Substitutions in an antibody Fv against a YlxR domain-containing protein

The target was a YlxR domain-containing protein from Actinomycetes, and the binder was an antibody Fv. All structures and binding outcomes here came from computation, with no experimental measurement behind them.

Target sequence: MAETGHLHAVRQPPLHASRRTCVGCRRRDDRSALLRVVALVVEGSAAHAVAVVPDTRERLPGRGAWLHPTADCLAEADRRRAFGRALRVNAALDLSRLREWIEQQ

Starting design: VH: QVQLQQSGPRLVRPSQTLSLTCAISGDSVKKKGIKWSWIRQSPSRGLEWLGRTRYKKKWHNDYAVSVKSRITVNPDTSRNQFTLQLNSVTPEDTALYYCARADLLVYDGIFEYWGQGTLVTVSS VL: QSALTQPASVSGSPGQSITISCTGTSSDHQLINLVTWYQQHPDKAPKVLLYYASVRESGVSSRFSGSKSGNTASLTISGLQAEDQADYHCSSSLSSKSIVFGGGTKLTVL

Predicted structure:
Amino acid sequence: MAETGHLHAVRQPPLHASRRTCVGCRRRDDRSALLRVVALVVEGSAAHAVAVVPDTRERLPGRGAWLHPTADCLAEADRRRAFGRALRVNAALDLSRLREWIEQQ
Amino acid sequence: QVQLQQSGPRLVRPSQTLSLTCAISGDSVKKKGIKWSWIRQSPSRGLEWLGRTRYKKKWHNDYAVSVKSRITVNPDTSRNQFTLQLNSVTPEDTALYYCARADLLVYDGIFEYWGQGTLVTVSS
Amino acid sequence: QSALTQPASVSGSPGQSITISCTGTSSDHQLINLVTWYQQHPDKAPKVLLYYASVRESGVSSRFSGSKSGNTASLTISGLQAEDQADYHCSSSLSSKSIVFGGGTKLTVL
């Protein structure tokens, strides 16, 4: 039985925990190459669009989606309405702050 | 260990140029993903963001509308510092001036590192 | 006239909870989502407490919490202590190229 394996501690491979699918291009990539984005919902503001914002520290509560932080992947995700589906948000989405953040990268 | 050390004159005459320097240690002024800002504080107006510089392929500057016609923020990579120039000052520019660092990896407007502050008085 | 309005002062007794408001204009509903709260003791630079209205910065006591509703972000300090006596500022981003601060709130611990 694998006694040689006991001498080399096998690093637990990420069970896809370190890889995610970009909602824009639909390709998998390392988590470190992707940006987590979340929807910010304000109670009592049902008439307002729901903002999608970057979550660079990965600490914002709620469901997240993953995106290559590029104009192309943002545009693709927007065209396919992928954010609403991935974030499970039925309201209109405001991407202006995410777009501005990506343009500064 | 990122530290921001400010220097510059504390008394400036009206109509002259206020010039302050922020020296950086433990980091590089040219570091990608970092915004280097000037913020001032006065009893009458509280905290005011004045402007910033950041590097992405070239230097980019953004300035508050209230001072846009008079302000320049200049990086200096050889000295690892950035400066504030505010032209044509009046007594209304009397304030405690801070330099600050915001990390683009953290969303905009989060200033985690501040200089020690420089009280600048504009007076005859 | 800042796009963010704070009360000039609030006070409370040790052990009580207090709340400081930060109210934006009704035409900029995104402003409140991006609020950062700072604590500033006399003669010191501001220190980050919360960002995105409610996310606590690392090392900040759980006595500090944030919320948002309508056009107002709120900072709540529970179990008020003497060292909480300070100025409190909210800030937000009007755009990726412009930052605004509220007028500040002086908290007095009685």

Residues were numbered sequentially along each chain, not by an antibody scheme. In the starting model, CDR-H3 lay against target P54, T56, R57, W101 and Q104, while CDR-H1 and CDR-H2 reached the target's C-terminal end. VH E112 and VL E57 both formed salt bridges with target R57. CDR-L2 covered target V53, R59 and L60, CDR-L1 met target L40, H48, A51 and R97, and CDR-L3 hydrogen-bonded to target R97 and E100 on a helix. Each design was compared with the parent sequence, meaning the best one up to that point.

The first design combined VL Q30L and VL L94P. Against the target, it was predicted to perform on par with the parent sequence. In CDR-L1, leucine kept the glutamine's contact with target A51 and also reached target R97. In CDR-L3, VL L94 had only grazed that arginine, whereas the backbone of VL P94 hydrogen-bonded to it. Elsewhere, VL H29 gained target V42, but VL L34 lost target R97, and framework residues VL K68 and G70 lost target V42 and E43. Gains and losses may have cancelled, and neither substitution was kept.

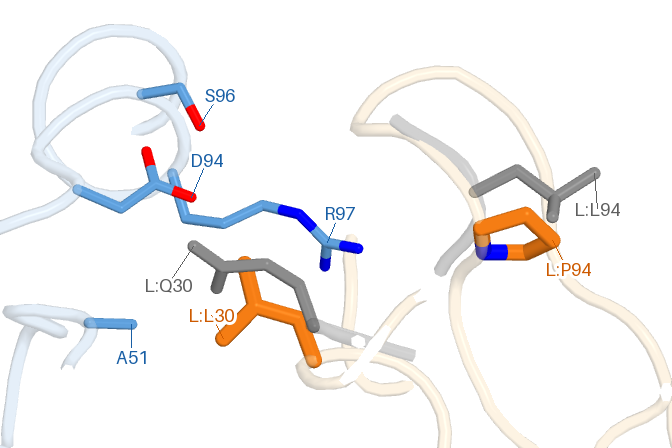
VL Q30L and VL L94P beside target A51, D94, S96 and R97, with old side chains in gray, new ones in orange and target residues in blue. These views use one predicted model apiece and draw its polar contacts as dashes; only those that persist from model to model count as bonds in the text.

The next design carried VL N33A, which raised predicted affinity by a large margin. Asparagine and alanine at this CDR-L1 position both rested against target L40, but the neighbors gained contacts: VL H29 with target S45, VL I32 with target V42, and VL L34 with target L40. A small nonpolar side chain probably suited this hydrophobic patch better than an amide and let the loop settle against it. The salt bridge from VH E112 to target R57 was lost, but the design still became the parent sequence.

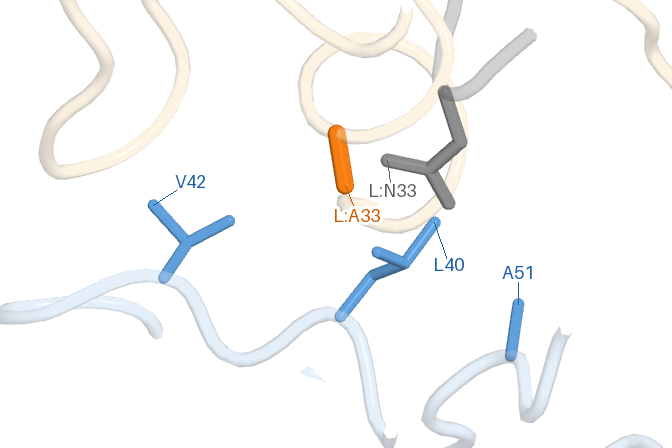
VL N33A with target L40, V42 and A51.

In the VL L34D design, the binder's modelled hold on the target was far weaker. The CDR-L1 leucine had lain against both target L40 and R97. With aspartate, the complex could not be placed reliably, so there were no new contacts to read. Although a carboxylate can pair with arginine, the likely cost was replacing nonpolar surface with a charge beside target L40. The leucine stayed.

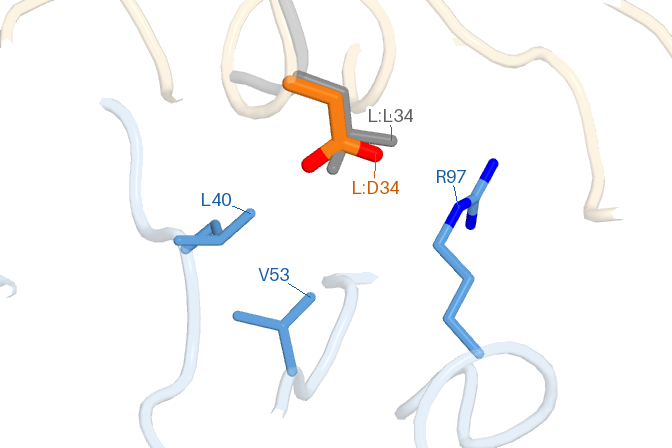
VL L34D laid onto the parent's pose, with target L40, V53 and R97.

With VH K32Q and VL Y52W together, the predicted grip on the target was far looser than before. VH K32 in CDR-H1 had leaned on target Q104 in the parent, and glutamine found no lasting contact. VL Y52 in CDR-L2 had spanned target L40, V53 and L60, while tryptophan kept only the latter two. The larger ring may have fitted this hydrophobic surface less well, but either substitution could have caused the drop. Both were set aside.

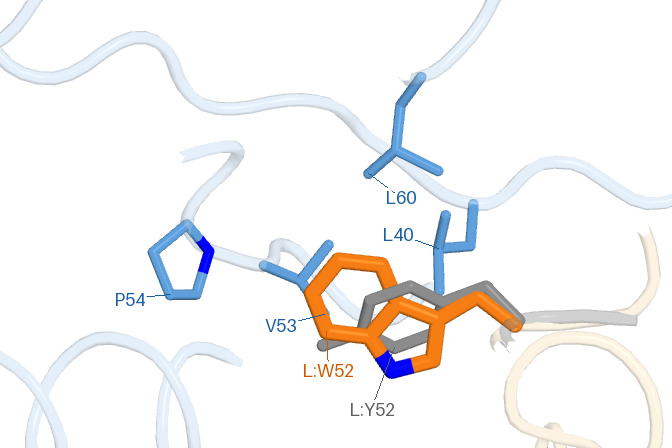
VL Y52W with target L40, V53, P54 and L60.

For VH R54H paired with VL S96T, predicted binding went up. VH R54 in CDR-H2 had formed a salt bridge with target E100 in the parent, and histidine made no consistent contact. In CDR-L3, serine had only brushed target R97 and E100, whereas threonine sat against target S96 and R97. Its extra methyl group plausibly improved the fit to the helix, though the two substitutions were not tested separately. Both joined VL A33 in the parent sequence.

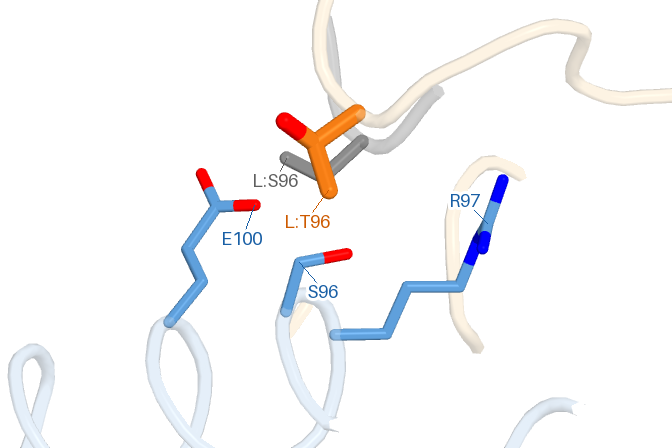
VL S96T with target S96, R97 and E100.

Against the target, the VH L104E design was predicted to perform far worse than the parent sequence. This CDR-H3 leucine had packed against target E100, while glutamate only skimmed target T56, W101 and Q105. VH K32 also lost its contacts with target Q104 and Q105. New contacts, including a salt bridge from VL D28 to target R97, did not compensate. Loss of nonpolar packing was a likely cause, perhaps aggravated by placing an acid near target E100. The substitution was dropped.

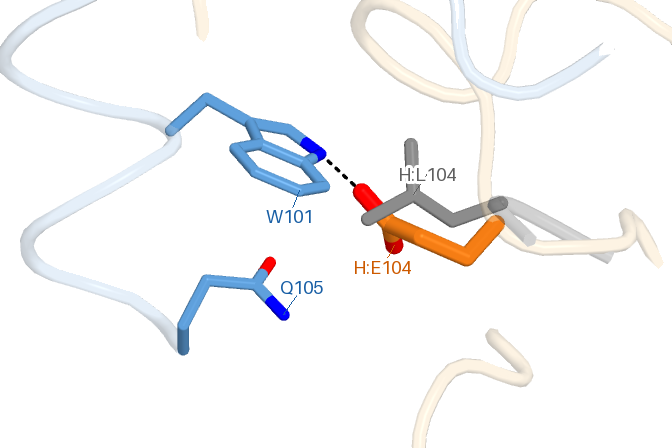
VH L104E with target W101 and Q105, the parent binder laid onto the new pose.

Combining VH Y107D with VL A33M lowered predicted affinity sharply. VH Y107 in CDR-H3 had both lain against target R57 and hydrogen-bonded to it, and VL A33 had touched target L40. The new design gave no trustworthy binding pose. Removing the aromatic ring or lengthening the side chain beside target L40 could each have been responsible, and the parent sequence was retained.

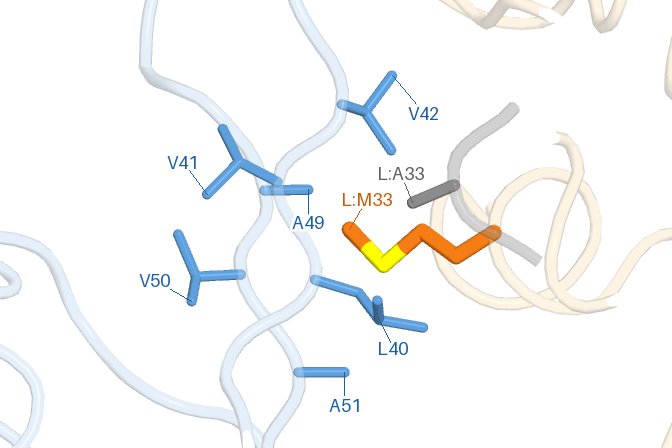
VL A33M with target L40, V41, V42, A49, V50 and A51.

In the design pairing VL A33M with VL V55Q, the computed hold on the target was much weaker. Methionine reached target V41 as well as L40, and the CDR-L2 glutamine kept the valine's contacts with target R59 and L60. The binder shifted, however. It gained contacts with target R57 and E103, but VH K32 left target Q104 and VH K35 lost its salt bridge to target E100. Methionine may have been too long for the original seating, or glutamine too polar beside target L60. Although common to two poor designs, methionine was isolated in neither. Both substitutions were discarded.

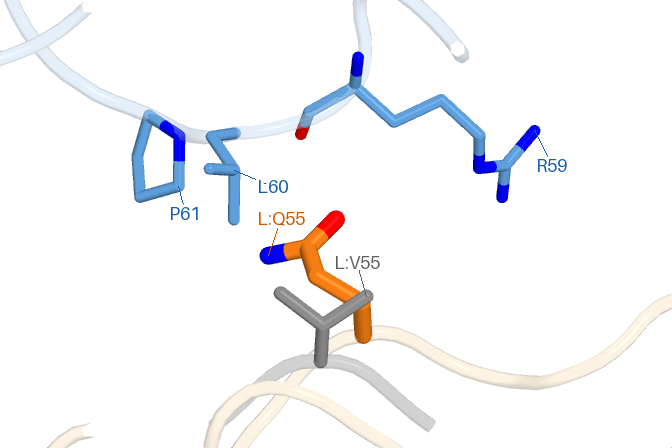
VL V55Q with target R59, L60 and P61.

The VH L104N design's predicted grip on the target was much looser than before. Asparagine gave up the leucine's packing on target E100 and made a backbone hydrogen bond to target T56. VH K32 again lost target Q104 and Q105, although VH K35 and K56 picked up hydrogen bonds there. Since a neutral amide also did badly, charge alone seemed an insufficient explanation at this position. Both results fitted a need for leucine's hydrophobic bulk, and it was kept.

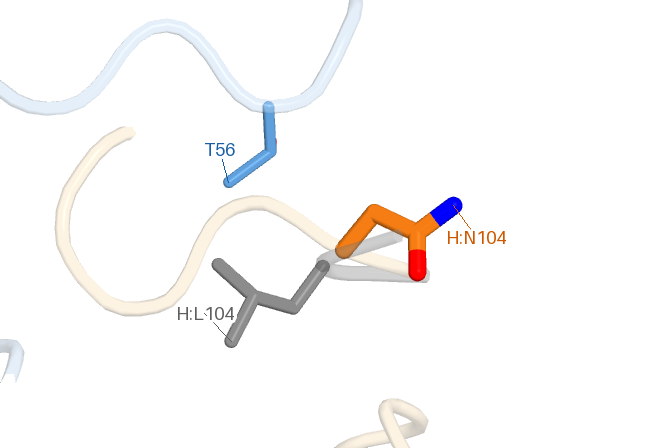
VH L104N with target T56, the parent binder laid onto the new pose.

With VL A33P, computed binding went up. Proline kept the alanine's contact with target L40 and added target V42. In CDR-H3, VH L104 gained packing and a backbone hydrogen bond with target W101, and VH L105 gained a backbone hydrogen bond to target T56. A hydrogen bond from VH K32 to target Q104 and a salt bridge from VH D108 to target R97 disappeared. Proline offered more nonpolar surface than alanine without methionine's length or asparagine's polarity, and it may also have stiffened the loop. This design became the parent sequence.

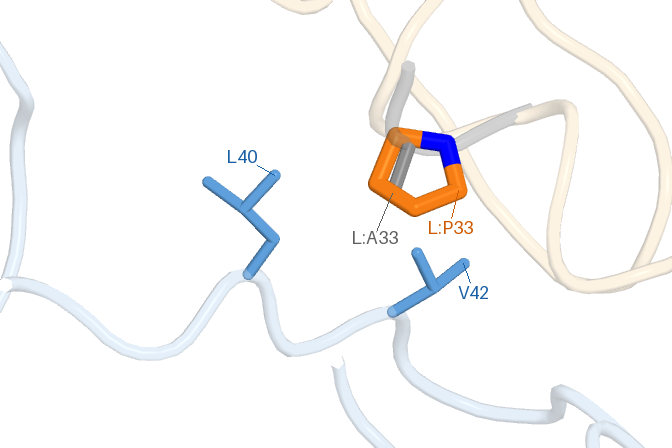
VL A33P with target L40 and V42.

Against the target, the VL S93Q design was predicted to perform far worse than the parent sequence. The CDR-L3 serine had held target R97 through both backbone and side-chain hydrogen bonds. Glutamine still bonded to the arginine, but the backbone bond was gone, as were the VH K56 salt bridge to target E103 and the VH L104 contact with target E100. The longer side chain may have held the helix farther away. Serine was retained.

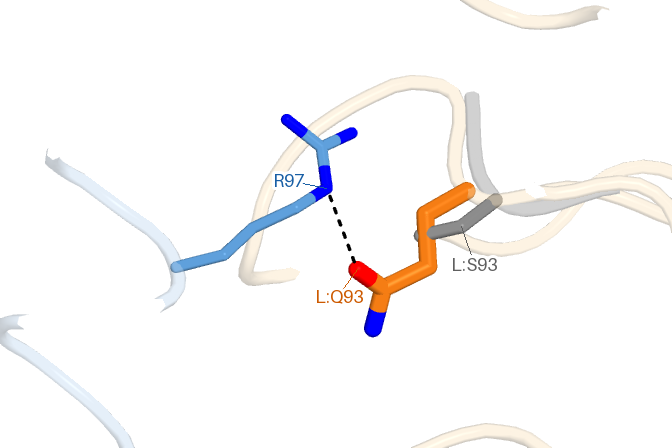
VL S93Q with target R97.

The substitution VH V106N lowered expected affinity greatly. The CDR-H3 valine had rested on target R57, whereas asparagine scarcely reached target T56 or R57. Nearby, VH L104 lost its packing on target E100 and Q104 and its backbone bond to target W101. New contacts from VL Q30 to target A51 and from VL T96 to target E100 did not make up the difference. Valine probably suited the aliphatic part of the arginine and helped position the loop, and it stayed.

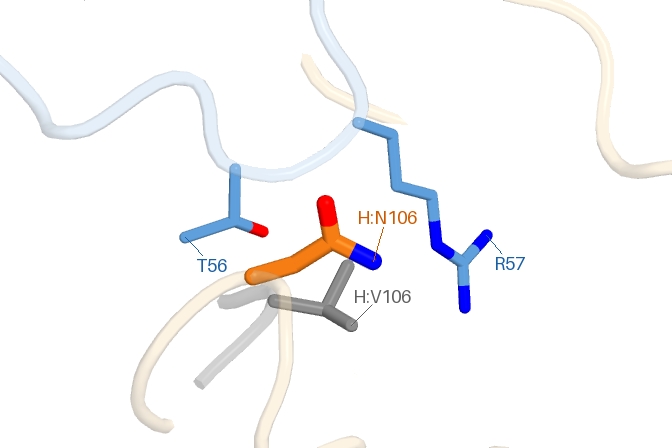
VH V106N with target T56 and R57.

In the VL H29V design, the modelled hold on the target was weaker. The CDR-L1 histidine had lain against target A46 and A47, a loop that the shorter valine apparently could not reach consistently. VL Q30 gained hydrogen bonds to the backbone of target L40 and A51, but the binder lost contacts with target R57, L60 and E103. The substitution was not carried forward.

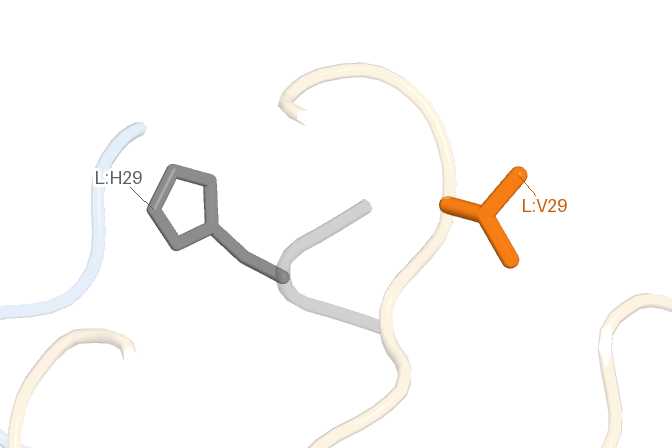
VL H29V, the parent binder laid onto the new pose, with no target residue close enough to draw.

The VH Y55R design's predicted grip was looser than before. The CDR-H2 tyrosine had made a backbone hydrogen bond to target Q104, which arginine only grazed. Packing of VH K56 on target E103 and of VL V55 on target L60 was also lost. Because the original bond came from the backbone, the contacts did not directly explain why the side chain mattered, though an effect on loop shape was possible. Tyrosine was kept.

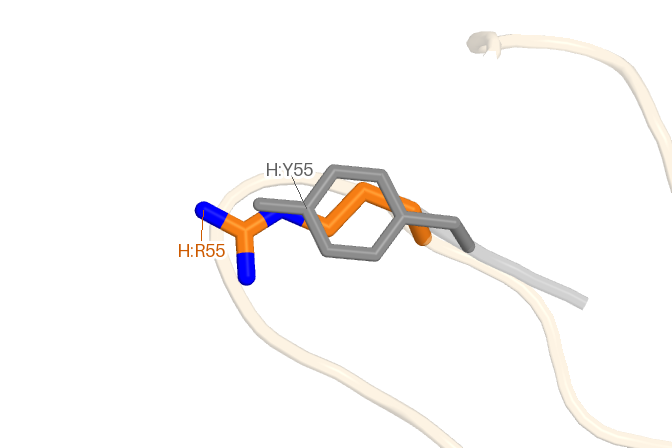
VH Y55R, with no target residue near enough to be shown.

For VH D108E together with VL S58R, predicted binding went down steeply. VH D108 in CDR-H3 had sat close to the like-charged target E100, and VL S58 in CDR-L2 had lightly touched target R59. Neither replacement made a stable contact, and VL H29 lost target A46 and A47. Glutamate retained the negative charge and arginine added a positive one near a basic stretch of the target, so repulsion was possible. The contacts did not account well for so large a drop, however. Neither substitution was kept.

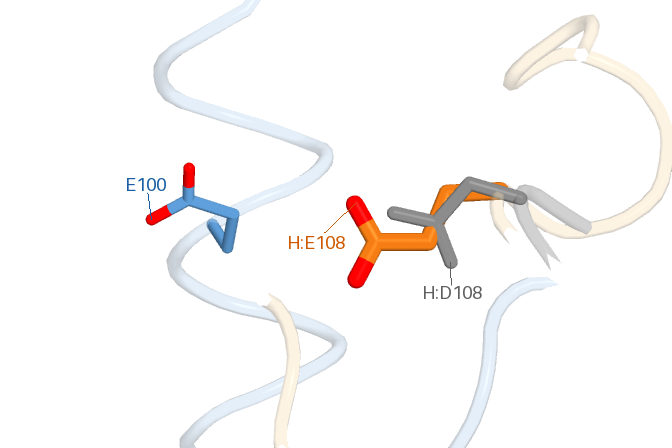
VH D108E with target E100.

The best design overall carried VH R54H, VL N33P and VL S96T relative to the start. It was predicted to bind far better than the starting design, and its interface was modelled with confidence.

Final design: VH: QVQLQQSGPRLVRPSQTLSLTCAISGDSVKKKGIKWSWIRQSPSRGLEWLGRTHYKKKWHNDYAVSVKSRITVNPDTSRNQFTLQLNSVTPEDTALYYCARADLLVYDGIFEYWGQGTLVTVSS VL: QSALTQPASVSGSPGQSITISCTGTSSDHQLIPLVTWYQQHPDKAPKVLLYYASVRESGVSSRFSGSKSGNTASLTISGLQAEDQADYHCSSSLSTKSIVFGGGTKLTVL

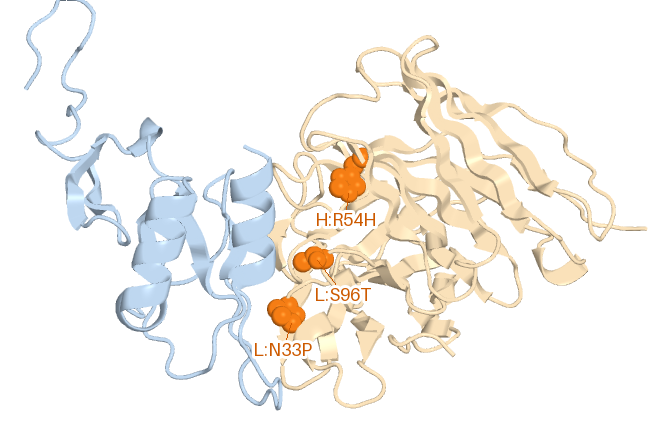
The whole final complex, with the target in pale blue, the binder in pale orange and the side chains that differ from the start as orange spheres.

The predictions favored close nonpolar packing on the patch formed by target L40, V42, V53 and L60. VL position 33 did best with a compact side chain, proline ahead of alanine and alanine well ahead of asparagine. VL L34, Y52 and V55 covered the rest of that surface, and VL H29 reached the adjacent target loop. In CDR-H3, the models preferred hydrophobic residues, with VH L104 against target E100, W101 and Q104, and VH V106 against target R57.

Along the target helix, the predictions favored a small hydrogen-bonding serine at VL 93 facing target R97, tyrosine at VH 55, and VL T96 in combination with VH H54. Salt bridges completed the final interface, from VH K35 to target E100, from VH K56 to target E103, and from VH E112 and VL E57 to target R57. The clearest things to avoid were acids or amides in place of VL L34, VH L104 or VH V106, and a longer side chain at VL 93. Extra bulk at VL 33 or VL 52 was also suspect, though only from paired substitutions. New polar contacts elsewhere repeatedly failed to restore predicted binding once the central hydrophobic packing was lost.